Engineer: The target is a TfoX/Sxy family protein from Gammaproteobacteria: MANSDGFISYLVDSIHALGPVQAKRMFGGHGMFLDGLMFALVIDDQIYLKADKLTANHFIQLGLERFTYMKKDKRCYINYYQMPDECLDDNDALVSWCGKAYEVAMRAA

The starting design is a 79-residue minibinder: MSIREKIERVKELVEQGSPLFLVVAQQILEEAGLEDVKEAYEIMNELAESGRPYSENFKELLQFGIHKFEDKIEELENQ

The predicted pose of the binder on its target:
Amino acid sequence: MANSDGFISYLVDSIHALGPVQAKRMFGGHGMFLDGLMFALVIDDQIYLKADKLTANHFIQLGLERFTYMKKDKRCYINYYQMPDECLDDNDALVSWCGKAYEVAMRAA
Amino acid sequence: MSIREKIERVKELVEQGSPLFLVVAQQILEEAGLEDVKEAYEIMNELAESGRPYSENFKELLQFGIHKFEDKIEELENQ
Repeated sequence: MANSDGFISYLVDSIHALGPVQAKRMFGGHGMFLDGLMFALVIDDQIYLKADKLTANHFIQLGLERFTYMKKDKRCYINYYQMPDECLDDNDALVSWCGKAYEVAMRAA
Repeated sequence: MSIREKIERVKELVEQGSPLFLVVAQQILEEAGLEDVKEAYEIMNELAESGRPYSENFKELLQFGIHKFEDKIEELENQ
């Protein structure tokens, strides 16, 4: 249960324009950190971007789902949404979506 | 860091509302035995129930971390 090293390296290299992003191992995947702020989760080579009340509707309108897990009988979530898959092939879009997630992380700090 | 030091670090990071606690918590799950995993779990639960003014986002991350510890405790108890 781990991300491929190639995918993590690709993400970090592709978004270097944001700054010195660090991928740190956590809970079956990686957290993506910049300036000590976590803006993304990467689990099973899927990237989930930090959202809040100001940004969540954009993800919902695109049909993107929150990261969800089951705790006994209860569905639980954290406010990180799937990034659109097409962003992985468009570096400007990848940087733009990750940058918006970092802005959310800054507002939450 | 020793396991005891990691447990203390998790406590500090959760008190601060820092998502970096997830990184240290992962190390405890990888390295520690049942008693230490339970101790970290109890600390995180106590802080989650403390009434501290955590952000909604951090409360969600803390519950996610607690869930992972619950799973690990169940796994270790079934060995």

How does it sit on the target?

Analyst: It uses two helices. Helix 2 lies against the target's Lys24 to Phe27 stretch, Phe33 and Met38. Helix 4 meets target Phe67, Tyr69, Lys71, Ile78 and Asn79, and also reaches Met38 and the loop residue Phe27. All structures and binding effects here are computed estimates that experiments would have to confirm.

Engineer: The first step is Gln26Ile. The binder's Gln26 rests against target Met26 and Phe27 and hydrogen-bonds to the Phe27 backbone. What is the expected effect?

Analyst: Essentially none is expected, so the start remains the current lead. Isoleucine loses the hydrogen bond but touches both residues, and binder Val23 now reaches Met26, which may compensate.

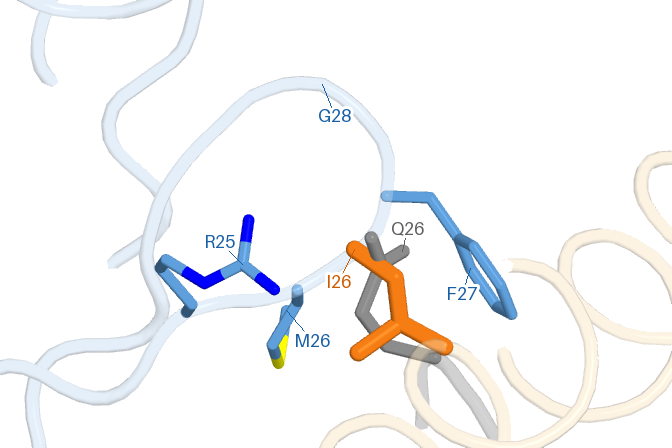
Gln26Ile, with the old side chain in gray, the new one in orange, and target Arg25, Met26, Phe27 and Gly28 in blue. Dashes in these pictures mark polar contacts in a single prediction; some don't hold up in repeat predictions, and the text doesn't count them.

Engineer: The binder's Phe64, on helix 4, sits among target Phe27, Phe67 and Tyr69, and its backbone hydrogen-bonds to Tyr69. Does Phe64Gly reduce affinity?

Analyst: Yes, predicted affinity falls sharply, and the edit is dropped. No reliable bound arrangement emerges. Glycine presumably leaves a hole in that aromatic cluster and may loosen the helix.

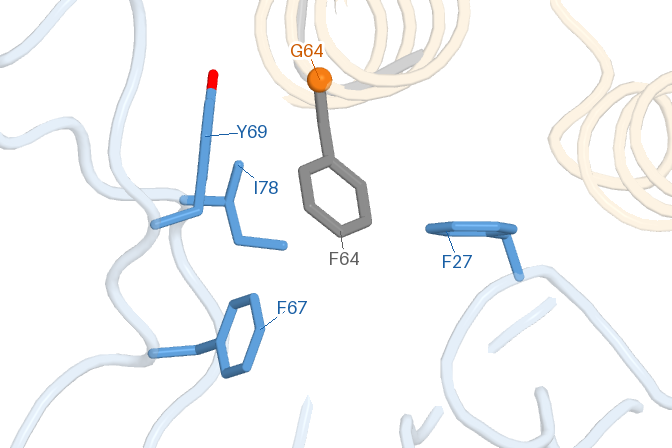
Phe64Gly with target Phe27, Phe67, Tyr69 and Ile78.

Engineer: Phe64Arg puts a long, charged side chain among the same rings. Does it improve on the current lead?

Analyst: No, modelled binding declines steeply, so phenylalanine stays. The binder again cannot be placed with confidence. Length alone seems insufficient, and burying a charge there is probably costly.

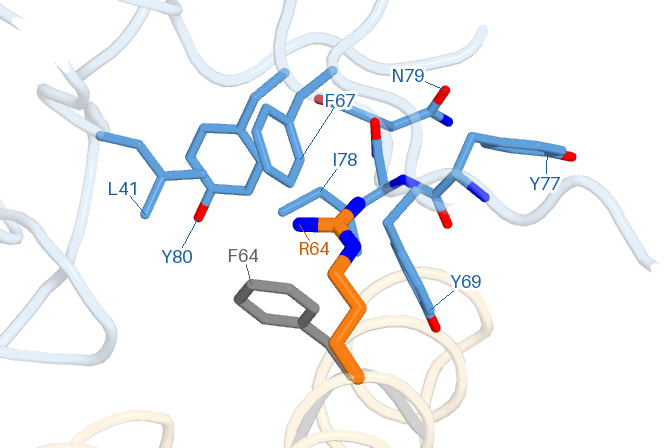
Phe64Arg laid onto the earlier design's pose, near target Phe67, Tyr69, Ile78 and Tyr80.

Engineer: Binder Glu60, also on helix 4, touches target Ile78 and hydrogen-bonds to the Asn79 backbone. How does Glu60Trp rank against the current lead?

Analyst: The current lead is predicted to bind more strongly and is kept. Tryptophan contacts target Tyr77, Ile78 and Asn79, and binder Asn57 gains a hydrogen bond to the target's Ala51 backbone. The bond to Asn79 disappears, though, and the added contact apparently cannot replace it.

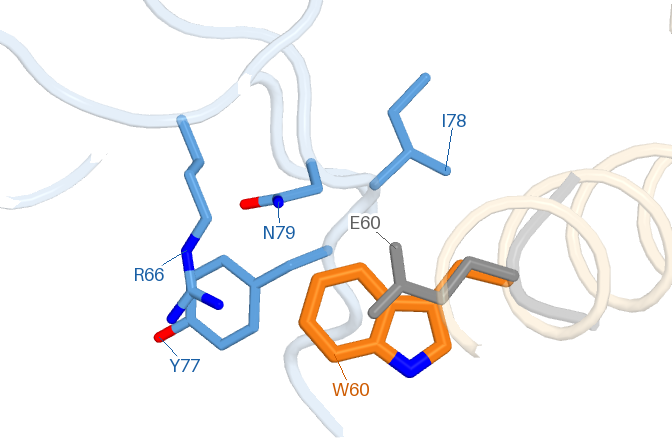
Glu60Trp with target Arg66, Tyr77, Ile78 and Asn79.

Engineer: Does Glu60Gln, replacing that same glutamate beside Ile78 and Asn79, impair binding?

Analyst: No, it improves predicted binding and becomes the current lead. Glutamine keeps glutamate's contacts, touches target Tyr77 and adds a second hydrogen bond to Asn79. The bond from binder Asn57 to target Ala51 appears here too. An amide can both donate and accept hydrogen bonds, which may suit this loop.

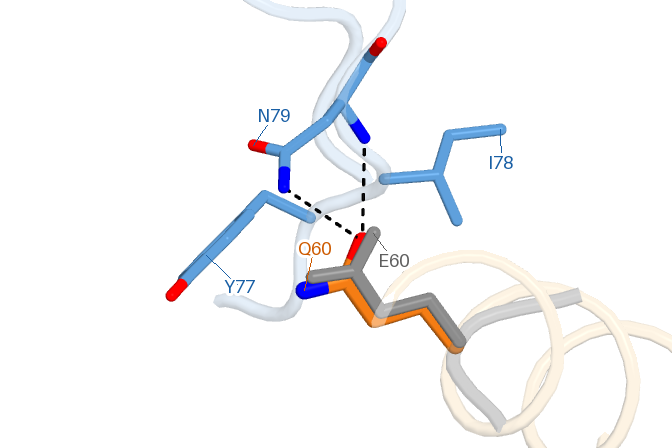
Glu60Gln with target Tyr77, Ile78 and Asn79.

Engineer: On helix 2, binder Val23 leans on the target's strand residues Lys24 and Phe33. Is Val23Pro likely to hurt the interaction?

Analyst: No, it is expected to help, and it joins the current lead. Proline keeps both contacts, and binder Pro19 now reaches Phe33, although Asn57 loses its bond to target Ala51. Proline often disrupts helices but can be tolerated near their start, and its rigid ring may settle this segment against the target.

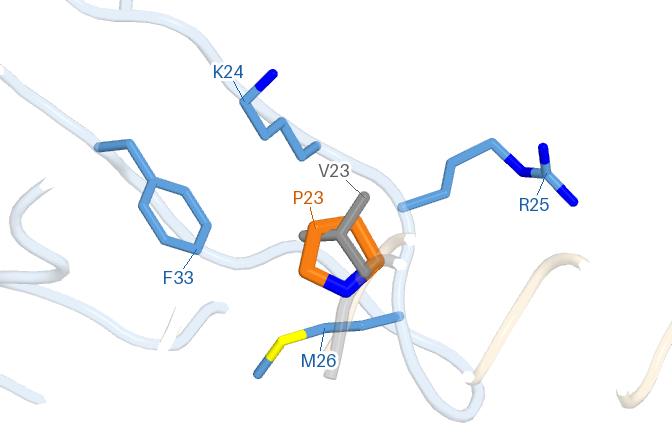
Val23Pro with target Lys24, Arg25, Met26 and Phe33.

Engineer: In this new background, binder Phe64 still meets target Phe27, Phe67 and Tyr69. What should Phe64Arg do now?

Analyst: It is expected to diminish binding greatly, and is not kept. Once more there is no dependable pose, which suggests that the gains elsewhere cannot stand in for the aromatic ring.

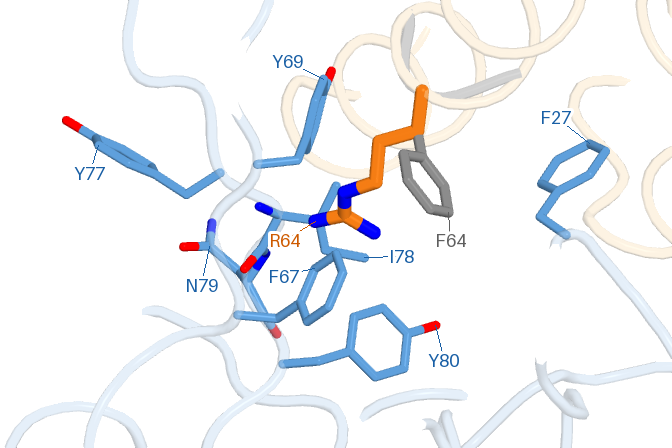
Phe64Arg overlaid on the earlier design's pose, with target Phe27, Phe67, Tyr69 and Ile78.

Engineer: Binder Leu22, on helix 2, currently contacts target Met26, Phe27 and Met38. Does Leu22Ala reduce affinity?

Analyst: No, computed affinity increases, making this the current lead. Alanine touches only Met26 and Phe27, and the interface rearranges. Binder Phe21, Gln26 and Asn57 gain contacts with target Phe27, Arg25 and Lys50, respectively. Binder Gln26 loses its side-on packing with Phe27, and binder Leu61 leaves target Met38 and Ile78. The smaller side chain may let the helices seat more comfortably.

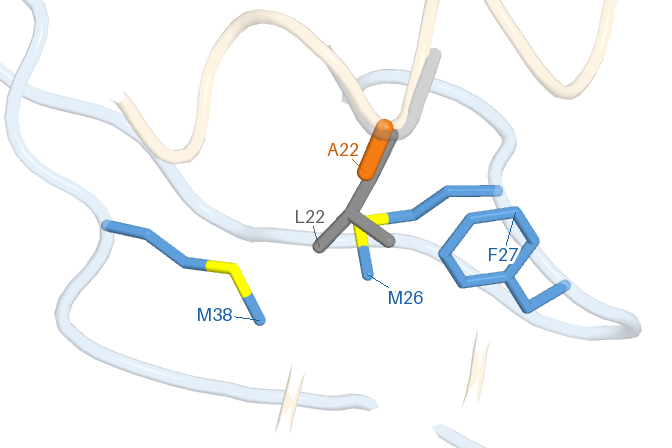
Leu22Ala with target Met26, Phe27 and Met38.

Engineer: Farther along helix 2, binder Glu30 forms a salt bridge with target Arg25. Does Glu30Asp bind better than the current lead?

Analyst: No, predicted binding is on a par, so glutamate stays. Aspartate preserves the salt bridge, and binder Leu20 picks up target Gly36. Either acid seems able to reach the flexible arginine.

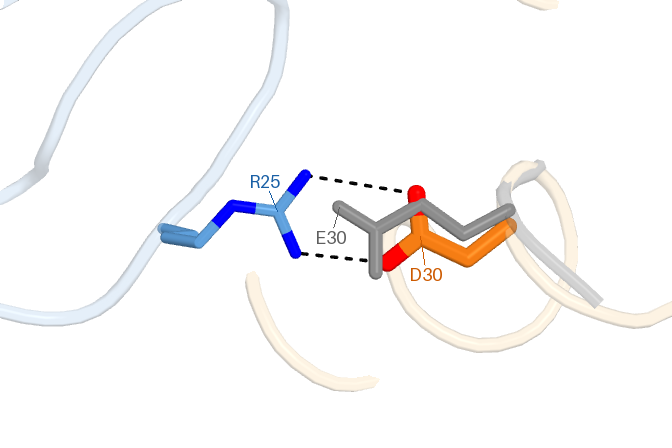
Glu30Asp with target Arg25.

Engineer: Binder Lys68, on helix 4, lies against target Phe27. Which binds more strongly, Lys68Ile or the current lead?

Analyst: Neither; they look equivalent in the predictions, and lysine is retained. Isoleucine also touches Phe27, so the contact probably relies on hydrocarbon rather than charge.

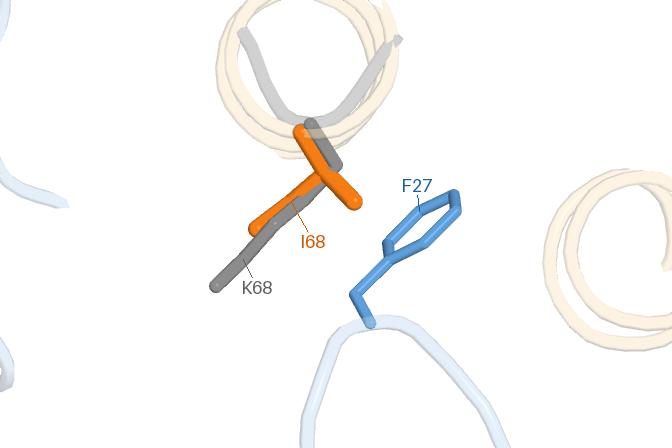
Lys68Ile with target Phe27.

Engineer: Binder Ala22 sits against target Met26 and Phe27. Does Ala22Glu impair binding?

Analyst: Yes, modelled binding is severely impaired, so alanine stays. Glutamate touches the same pair, but binder Pro23, Asn57 and Phe64 lose contact with target Phe33, Lys50 and Ile43, respectively, while binder Leu61 regains Ile78. A larger, charged group probably fits poorly on this nonpolar patch and shifts the binder.

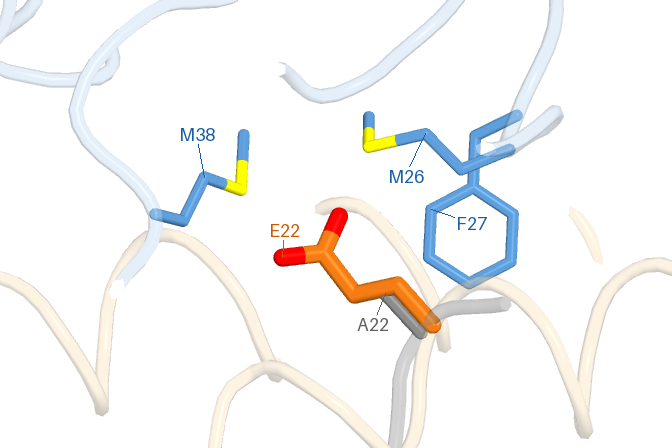
Ala22Glu with target Met26, Phe27 and Met38.

Engineer: Binder Gln60 touches target Tyr77 and Ile78 and hydrogen-bonds to both the backbone and side chain of Asn79. Is the reversal, Gln60Glu, likely to hurt?

Analyst: No, the interaction is predicted to stay about the same, and the current lead keeps glutamine. Glutamate holds on to Ile78 and the backbone bond only. Glutamine's earlier advantage seems to depend on the background, for reasons the contacts don't reveal.

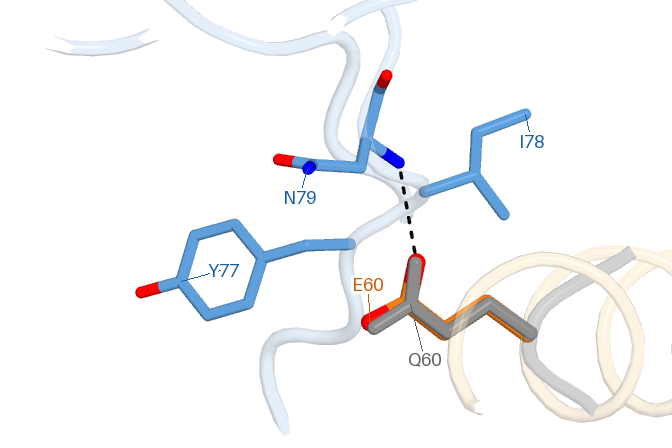
Gln60Glu with target Tyr77, Ile78 and Asn79.

Engineer: Binder Leu20, on helix 2, covers target Lys24 and Phe33. What effect is expected from Leu20Ala?

Analyst: No real change is expected, and the edit is not carried forward. Alanine only grazes Phe33, and binder Pro19 loses that residue, while binder Asn57 gains a hydrogen bond to target Asn79. Either leucine contributes little or the new bond offsets its loss.

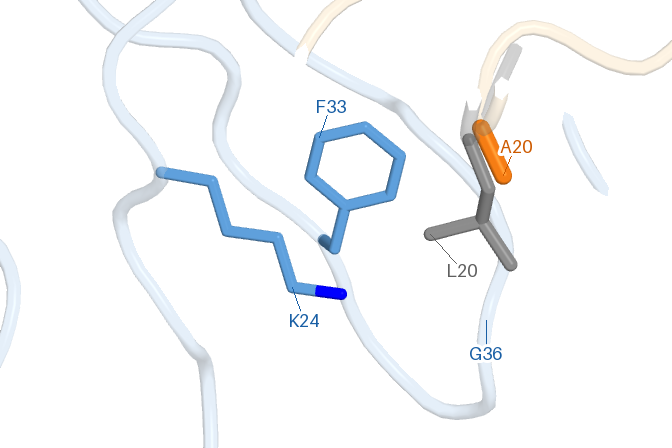
Leu20Ala with target Lys24, Phe33 and Gly36.

Engineer: Ala22Phe replaces the binder's methyl group beside target Met26 and Phe27 with an aromatic side chain. Does this step reduce affinity?

Analyst: Yes, predicted affinity drops heavily, and alanine is kept. The ring touches both residues plus target Met38, and binder Leu61 regains Ile78. However, binder Asn57 and Phe64 lose target Lys50 and Ile43, and Gln60 loses its bond to the Asn79 side chain. This resembles the glutamate result, suggesting that bulk itself disturbs how helix 4 sits.

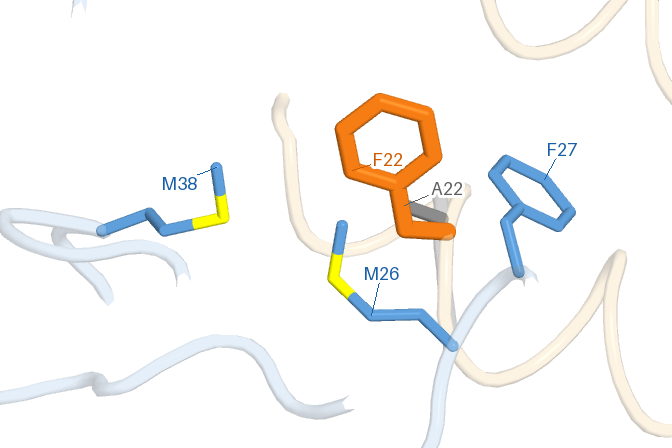
Ala22Phe with target Met26, Phe27 and Met38.

Engineer: Binder Ala25, on helix 2, also contacts target Phe27. Does Ala25Thr improve on the current lead?

Analyst: No, computed binding is comparable, so alanine remains. Threonine only brushes Phe27, and binder Leu29 loses it. New contacts may balance that: binder Pro23 reaches target Met26, while binder Gln26 and Asn57 hydrogen-bond to the target's Gly28 backbone and Asn79, respectively.

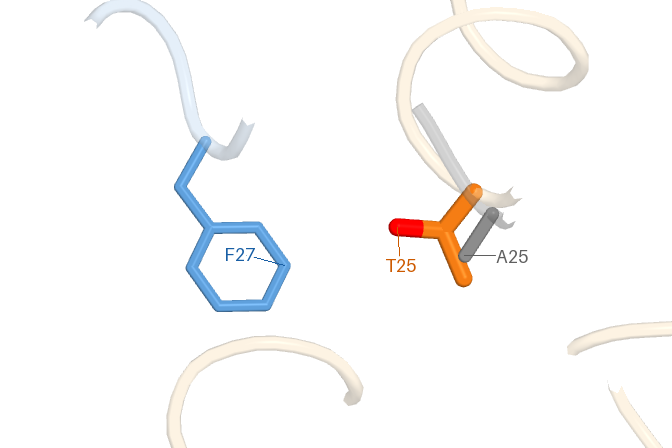
Ala25Thr with target Phe27.

Engineer: Binder Asn57, on helix 4, rests on target Lys50 and, in the current lead, hydrogen-bonds to the Ala51 backbone. How does Asn57Glu rank?

Analyst: The two are predicted to bind about equally, so asparagine stays. Glutamate makes only marginal contact with target Lys50 and Asp52. Binder Gln60 loses its bond to the Asn79 side chain, and binder Leu20 gains target Gly36. The lost polar contacts appear dispensable.

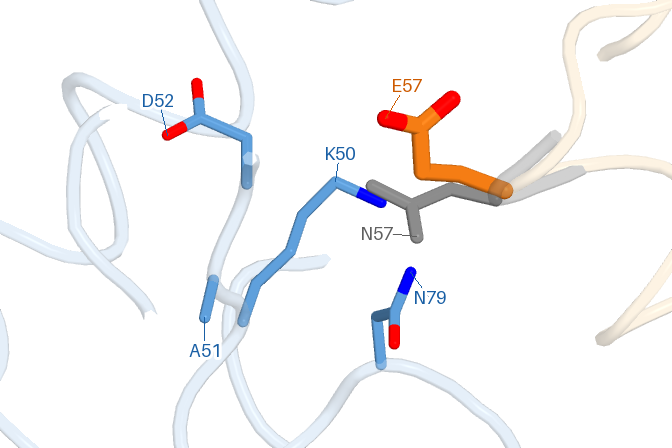
Asn57Glu with target Lys50, Ala51, Asp52 and Asn79.

Engineer: Which design ranks best overall?

Analyst: Leu22Ala/Val23Pro/Glu60Gln, which has a confidently modelled interface and is predicted to bind far better than the start. Its sequence is: MSIREKIERVKELVEQGSPLFAPVAQQILEEAGLEDVKEAYEIMNELAESGRPYSENFKQLLQFGIHKFEDKIEELENQ

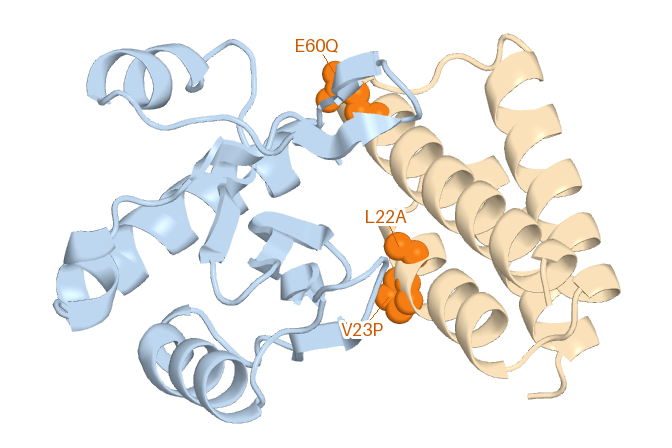
The whole final complex, with the target in pale blue, the binder in pale orange, and the Leu22Ala/Val23Pro/Glu60Gln side chains as orange spheres.

Engineer: What does this target want from a binder?

Analyst: The predictions favor a nonpolar core around target Phe27, approached by both helices. Binder Phe64 appears to anchor it, also contacting target Ile43, Phe67, Tyr69 and Ile78. On helix 2, they favor a small residue at 22, where alanine beats leucine, and proline over valine at 23. At binder position 60, they favor a side chain that hydrogen-bonds to the target's Asn79 backbone: glutamine, or equally glutamate in the final background.

Binder positions 20, 25, 26, 30, 57 and 68 each tolerate the one alternative tried, though only acids are compared opposite target Arg25. The predictions argue against tryptophan at 60, and most strongly against glycine or arginine at 64 and bulky or acidic residues at 22, even when the larger side chain touches more of the target.